# Designing a minibinder for N-alpha-acetyltransferase 40

The target is N-alpha-acetyltransferase 40, with the sequence: MIVKKVNLRLSLASIDDLPFARELTRVNMRAYYAQYGLIWQPAAFDAEWPSRESYLIHRESCLIGFLGITVEKNYLYVRDIQLVEAYRGEGVGAWAMTRIAHMAAERRCERIRLKVFKSNPATALYRRLGYASVGEETALLWMERLVDER

The starting binder has the sequence: MTFEEWLKATGMTREEFRANYPKLKAAFEKQIKSMEDQIKEYKELGLLTPEQEAMAQEQLRRQRETYVNLFEKEQ

Here is the predicted structure of the unmutated complex.
């Protein structure tokens, strides 16, 4: 029997999901940190987890990643989008960013901001989704998009 | 980083530091262990040039220096 096309969904994460998010972030990001001679700080990640609005990403019953946002006045900040490696390149990142844009619109945010390593191929995805560079650091690109296109 | 510099950077008072001393000490020890483990993993995976390794080792050295200043010297 052929299984129907797999659905993506978000569900609100809790403190119990912190170990999953921490380890996925560590593994996904270590090459970027190493490239700049930086060491990732899991204690900082843990300290910020309670203040972030985080969502698990599932394909059917399979946990395949998470995303985290914060909202500050007129800005929605994308703090993390992390996918299990096997599920990258399948349009999940674009889907997640669409869901984030809907969240920003529902909350009447004017802009969405994120930081991304300059070498991360996700920079191309963000540009296709209408994000533009608005600043940079040695390792990081700061990107922003308007929420409401008129 | 010296103890006084650390208090200024974090905005923590001496009283707050003393009240949280065991927790802060444990957190620093955990962070140092994590840094050591990450550098070991980076090297095993071949992720570091010599320059990148030196930068990562300098970050570890600075963290260890701060730990000594906070927890192994008089305040």
């Amino acid at each position: 029997m052929i299984v129907k096309k797999v659905n993506l969904r978000l569900s609100l994460a809790s403190i119990d999901d912190l170990p999953f998010a921490r380890e996925l972030t560590r593994v996904n990001m270590r090459a970027y940190y190493a490239q700049y001679g930086l060491i990732w700080q899991p204690a900082a990640f843990d300290a910020e987890w309670p203040s972030r609005e985080s969502y698990l990403i599932h394909r059917e019953s399979c946990l395949i990643g998470f995303l985290g946002i914060t909202v500050e006045k007129n800005y929605l900040y994308v703090r993390d989008i992390q996918l299990v490696e096997a599920y990258r390149g399948e349009g999940v990142g674009a889907w997640a960013m669409t869901r984030i844009a809907h969240m920003a619109a529902e909350r009447r945010c004017e802009r969405i901001r994120l930081k991304v390593f300059k070498s991360n191929p996700a920079t191309a995805l963000y540009r296709r989704l209408g994000y533009a560079s608005v600043g940079e650091e040695t390792a990081l690109l700061w990107m922003e998009r308007l929420v409401d296109e008129r | 980083m010296t103890f006084e510099e650390w208090l200024k950077a974090t905005g923590m008072t001496r009283e707050e530091f003393r009240a949280n001393y065991p927790k802060l000490k444990a957190a620093f020890e955990k962070q140092i262990k994590s840094m050591e483990d990450q550098i070991k993993e980076y090297k095993e995976l071949g992720l570091l040039t010599p320059e990148q390794e030196a930068m990562a080792q300098e970050q570890l050295r600075r963290q260890r220096e701060t730990y000594v200043n906070l927890f192994e010297k008089e305040q």

All structures here, and all judgments of whether a swap strengthens, weakens or preserves binding, are computed rather than measured.

## 1. Q52L

Q52L in the binder is expected to lower affinity for the target relative to the starting design, our first reference. In helix 3, Q52 lies against target Q35 and hydrogen-bonds to its backbone. Leucine spreads across target Q35, Y36 and G37 but has no polar group to keep that bond, and binder L48 also loses contact with target A34. The wider contact apparently does not repay these losses, so Q52 stays.

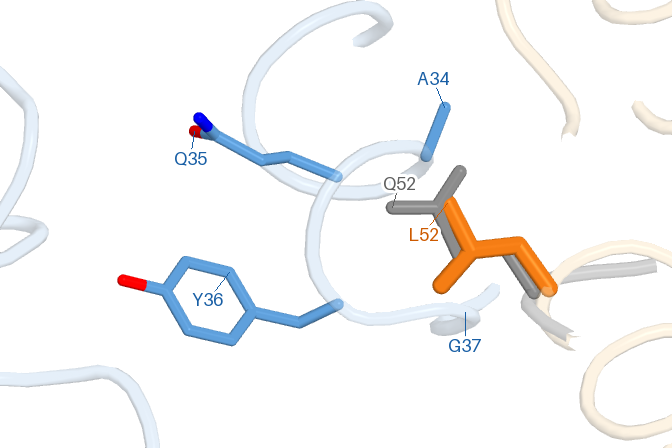
Q52L beside target A34, Q35, Y36 and G37, with the old side chain in gray, the new one in orange and target residues in blue. Dashes in these pictures mark polar contacts in a single prediction; only those that persist from model to model count as bonds in the text.

## 2. Q31R/I39L

Variant Q31R/I39L gives a predicted gain in affinity. Both swaps lie in helix 2. Q31 only grazes target Q41 and A43, and R31 grazes just Q41. Binder I39 rests on the target's own I39, whereas L39 finds no lasting partner. These contacts do not explain the gain, and the pair alone cannot show which swap is responsible. Both are carried forward in the new reference.

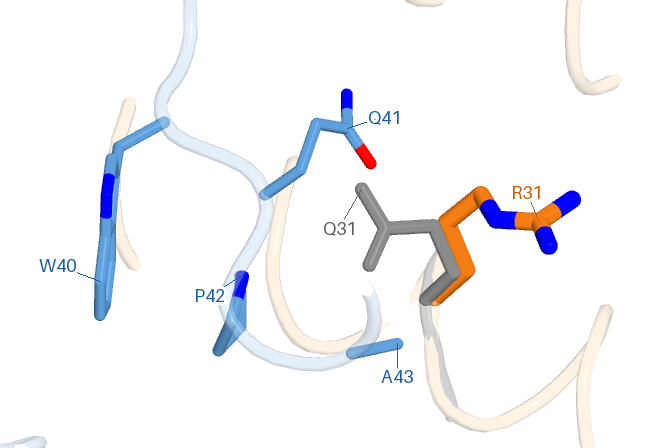
Q31R near target W40, Q41, P42 and A43.

## 3. M55R

Introducing M55R into the binder leaves its predicted affinity about the same. M55, in helix 3, covers target G37. Arginine keeps that contact and adds a hydrogen bond to the backbone of target Y36. A new bond need not bring a net benefit, since a flexible, charged side chain must give up water and freedom of movement to form it. Those costs may cancel the benefit here, and the reference keeps M55.

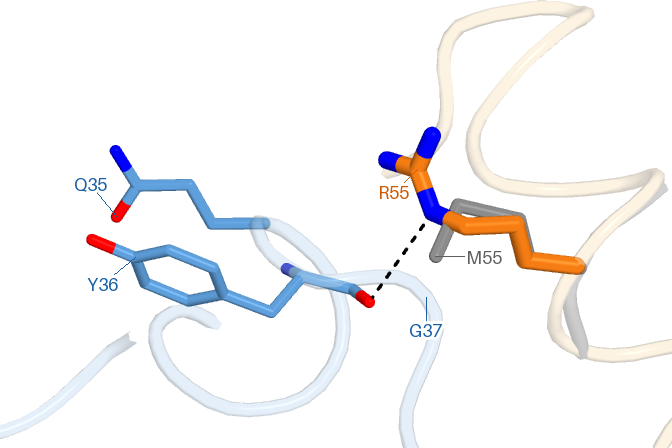
M55R beside target Q35, Y36 and G37.

## 4. Y42F

The modelled interaction of the Y42F variant is far weaker than that of the reference. Either ring at this helix 2 position lies against target R30 and A34, and the variant even adds contacts from binder L39 to target I39 and from binder A56 to target G37.

Chemically, the swap removes only a hydroxyl group. In the starting design Y42 hydrogen-bonds to the backbone of target L38, which suggests a role for that group. The bond is not seen in the present reference, however, so the contacts do not fully account for the loss. Y42 is retained.

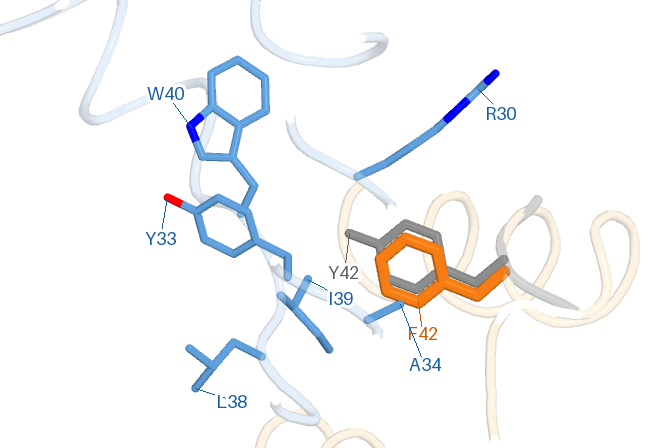
Y42F among target R30, Y33, A34, L38, I39 and W40.

## 5. Y42M/L45A

The prediction for Y42M/L45A places it far below the reference. Y42 and L45, both in helix 2, lie against target R30, whose long side chain offers nonpolar surface as well as charge. M42 keeps only the contact with target A34, and the short A45 makes no steady contact. Binder L47 also loses its hold on target A34. Uncovering R30 is a plausible cause, though the effects of the two swaps cannot be separated. Neither is kept.

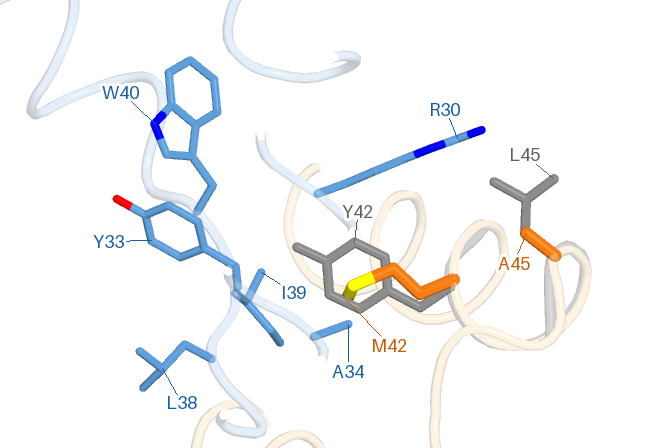
Y42M/L45A with target R30, Y33, A34, L38, I39 and W40.

## 6. A56V/Q63M

The predicted effect of A56V/Q63M on binding is an improvement over the reference. In helix 3, A56 touches target I39 and forms a backbone-to-backbone hydrogen bond with target G37. V56 no longer shows that bond, but its larger side chain fits against both residues. Position 63, in the same helix, has no steady target contact before or after.

Elsewhere, binder Y42 regains its hydrogen bond to the backbone of target L38, while binder Q59 loses its side-on contact with L38. A snugger fit around valine is an attractive explanation, but an indirect contribution from M63 cannot be excluded. Both swaps enter the reference.

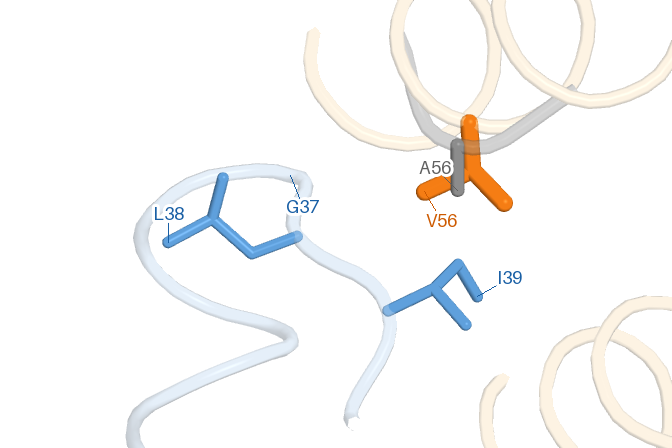
A56V beside target G37, L38 and I39.

## 7. Y42L/L45E

Y42L/L45E in the binder is expected to lower affinity sharply. The model cannot place this variant reliably, so only the old contacts can guide us. Leucine lacks the ring with which Y42 covers target R30 and A34, and the hydroxyl that can reach the L38 backbone. Glutamate at 45 might seem a good partner for target R30, but it replaces a nonpolar contact with that residue. Any attraction appears insufficient to rescue the pair, and the reference is unchanged.

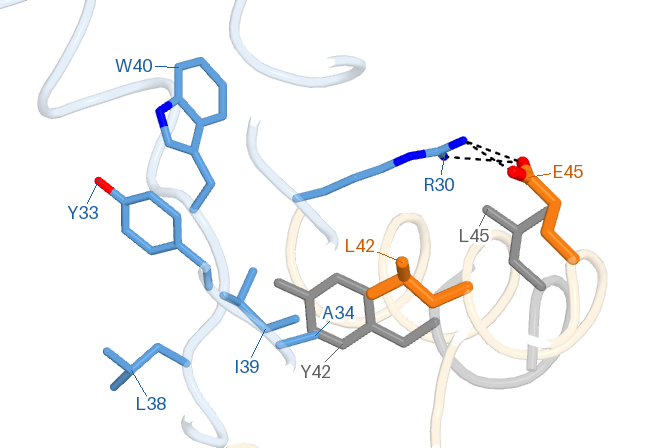
Y42L/L45E with target R30, Y33, A34, L38, I39 and W40.

## 8. L47V

Variant L47V shows a large predicted loss of affinity. L47 sits in the loop between helices 2 and 3 and lies across target R30, A31 and A34. Valine is also hydrophobic, but it is shorter and branches closer to the backbone. The variant yields no trustworthy bound structure, so we can only infer that valine fails to span this patch or disturbs the loop. L47 stays.

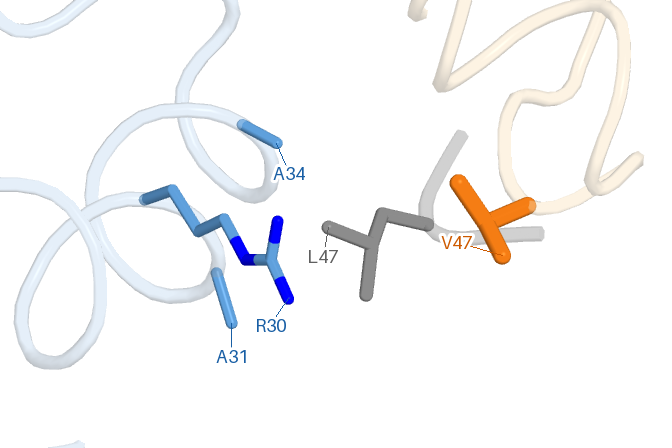
L47V beside target R30, A31 and A34.

## 9. L47K

Introducing L47K into the binder greatly lowers its predicted affinity, and its placement on the target is again uncertain. Lysine has the length that valine lacks, but it would bring a positive charge close to target R30 and the small nonpolar side chains of A31 and A34. Together, the two variants suggest that this position needs both the shape and the nonpolar character of leucine, which is retained.

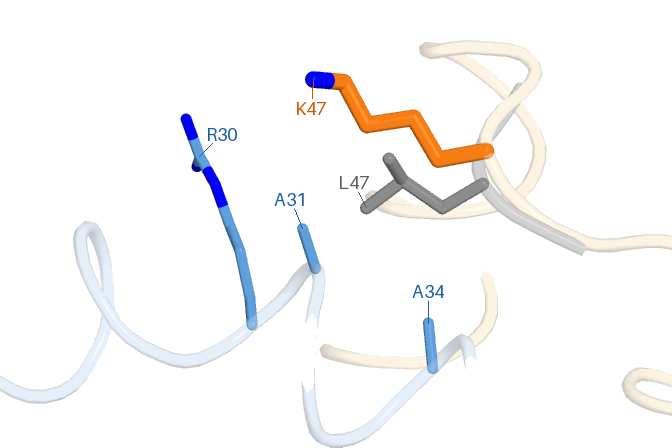
L47K, laid onto the reference pose, beside target R30, A31 and A34.

## 10. E41R/M55F

The modelled interaction of the E41R/M55F variant falls far short of the reference, with no dependable binding arrangement. In helix 2, E41 forms salt bridges with target R26 and R30. Arginine there would turn attraction into repulsion. Phenylalanine at 55 would also put a rigid ring where flexible methionine meets target G37. The charge reversal is the more obvious suspect, but it is not tested alone. Both swaps are discarded.

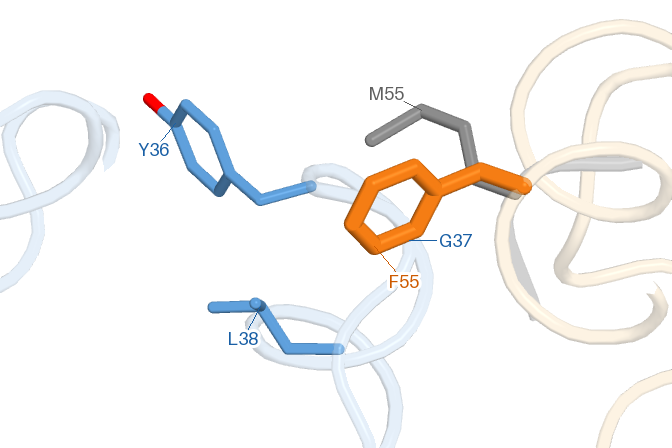
M55F, laid onto the reference pose, beside target Y36, G37 and L38.

## 11. R31P/Y42L

Computation ranks R31P/Y42L far below the reference and finds no convincing way to seat it. R31 has only a glancing contact with target Q41, but proline lacks a backbone NH and can disrupt helix 2. Y42L again removes the tyrosine that meets target R30, A34 and L38. Either swap could be damaging, although every replacement of Y42 so far has accompanied a large predicted loss. The reference stands.

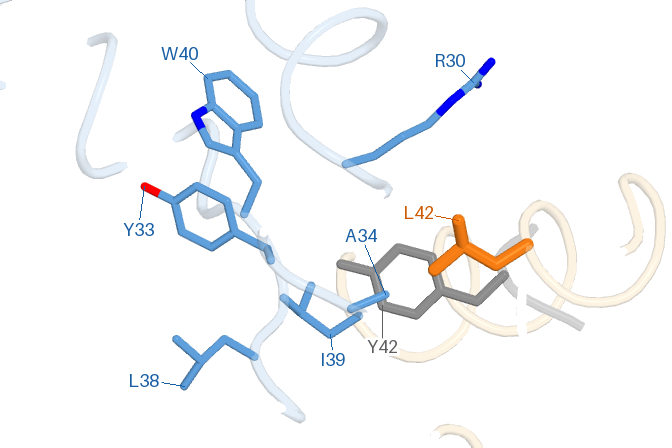
Y42L among target R30, Y33, A34, L38, I39 and W40.

## 12. R31K/Q38I

The predicted effect of R31K/Q38I on binding is a large reduction, and the bound structure is uncertain. Lysine preserves the charge at 31, making it the milder swap chemically. Q38, in helix 2, lies against target I39 and W40 and hydrogen-bonds to the W40 backbone. An isoleucine side chain cannot form that bond, which may explain much of the loss, though a contribution from K31 remains possible. Neither swap is adopted.

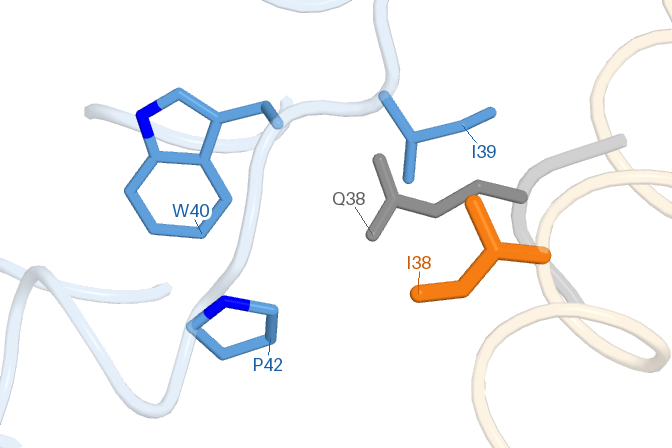
Q38I beside target I39, W40 and P42.

## 13. M55W/V56F

M55W/V56F in the binder is expected to lower affinity substantially. W55 keeps the contact with target G37 and extends to target I39, while F56 keeps I39 but loses G37. Binder Q52 gains a hydrogen bond to the backbone of target A34, and binder Q59 gains contact with target I39.

On the other side of the interface, binder Q38 loses target I39, binder Y42 loses its bond to target L38, and binder L47 loses target R30. Two large rings on helix 3 seem to shift the binder at the expense of these established contacts. M55 and V56 remain.

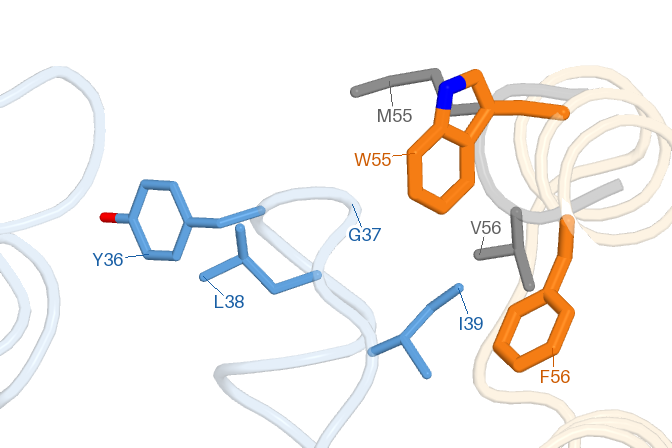
M55W/V56F beside target Y36, G37, L38 and I39.

## 14. R31Y

Variant R31Y gives a predicted loss of affinity. Tyrosine rests against target Q41, which arginine only brushes, so the amount of contact does not explain the result. Arginine's charge or its flexible, hydrogen-bonding tip may matter more here than a ring's surface. The reference keeps R31.

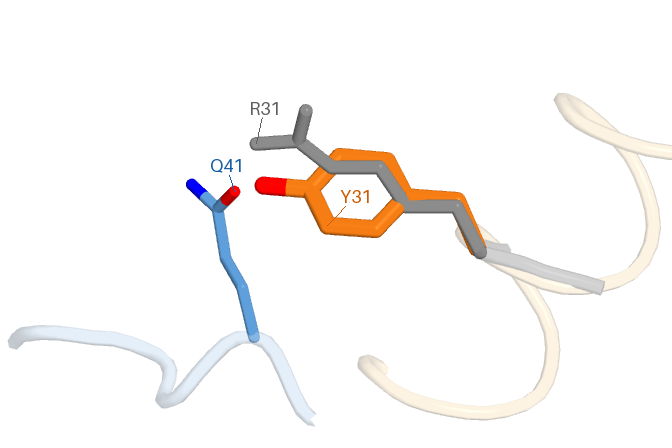
R31Y beside target Q41.

## 15. R31E/E41R

Introducing R31E/E41R into the binder lowers its predicted affinity steeply and leaves no reliable model of the complex. Exchanging these residues preserves the binder's net charge, but R41 would face target R26 and R30, and E31 would replace the arginine near target Q41. The result suggests that the location of charges matters beyond their sum. Both swaps are dropped.

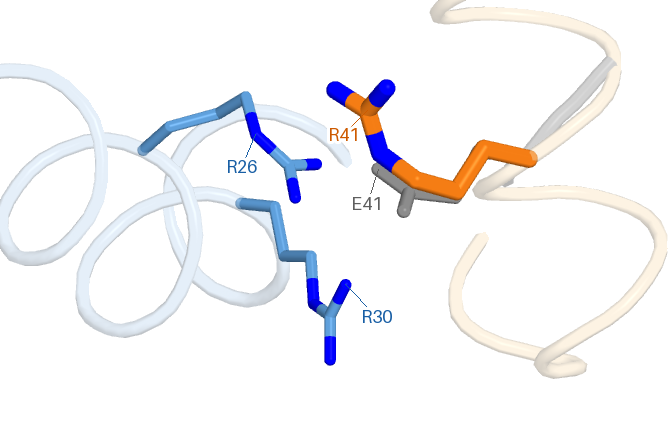
E41R, laid onto the reference pose, facing target R26 and R30.

## 16. E41I/L45P

The modelled interaction of the E41I/L45P variant is much weaker than that of the reference, and its geometry cannot be assigned with confidence. Isoleucine avoids repelling target R26 and R30 but still forfeits the salt bridges. Proline replaces the leucine that covers target R30 and may distort the end of helix 2. With both liabilities present, neither can take the whole blame. E41 and L45 are kept.

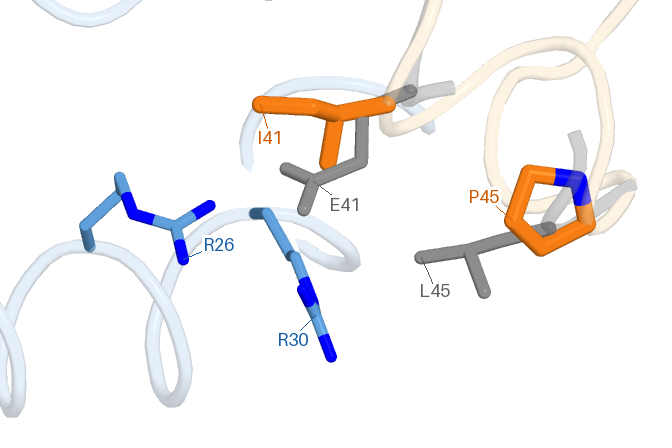
E41I/L45P, laid onto the reference pose, facing target R26 and R30.

## 17. L39I

The prediction for L39I places it above the reference. Restoring the starting isoleucine in helix 2 recovers the contact with target I39 that leucine fails to hold. Binder Q59 now touches target I39 too, and binder R31 forms hydrogen bonds to the backbone of target I39 and W40.

Isoleucine's branching seems to seat this target loop better, letting R31 engage it. The result also suggests that Q31R drove the predicted gain in variant 2, although the background has since changed. L39I is kept.

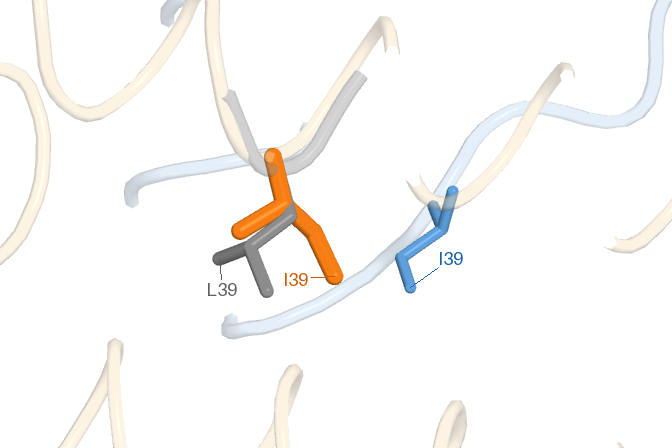
Binder swap L39I beside target I39.

## The resulting design

Variant 17 is the best design overall. It differs from the start by Q31R/A56V/Q63M, is predicted to bind far better, and has a confidently modelled interface.

Its sequence is: MTFEEWLKATGMTREEFRANYPKLKAAFEKRIKSMEDQIKEYKELGLLTPEQEAMVQEQLRRMRETYVNLFEKEQ

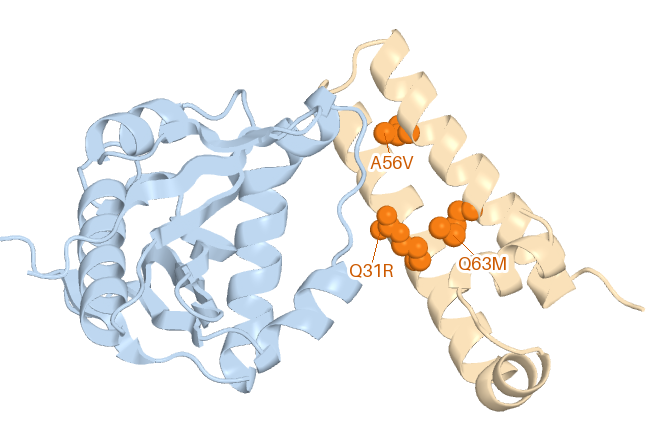
The whole final complex, with the target in pale blue, the binder in pale orange and the side chains that differ from the start as orange spheres.

## What this target wants from a binder

On the target's helical surface, the predictions favor an acidic residue at binder position 41 to pair with target R26 and R30, and leucines at 45 and 47 to cover R30 and the neighboring A31 and A34. Binder Y42 links this patch to the adjacent target loop, and even phenylalanine is a poor predicted substitute.

Along that loop and the helix end before it, the predictions favor polar side chains that reach the target backbone: binder R31 to target I39 and W40, Q38 to W40, Q52 to Q35, and Q59 to G37. Nonpolar side chains of moderate size complete the fit, with binder M35, I39 and V56 gathered around target I39. Position 55 accepts methionine or arginine, while M63 has no established role.

The predictions argue against shortening or charging L47, removing the hydroxyl of Y42, and trading Q52 for leucine or R31 for tyrosine. On the less direct evidence of paired swaps, they also disfavor positive charge at 41, isoleucine at 38, proline in helix 2, and large rings at both 55 and 56.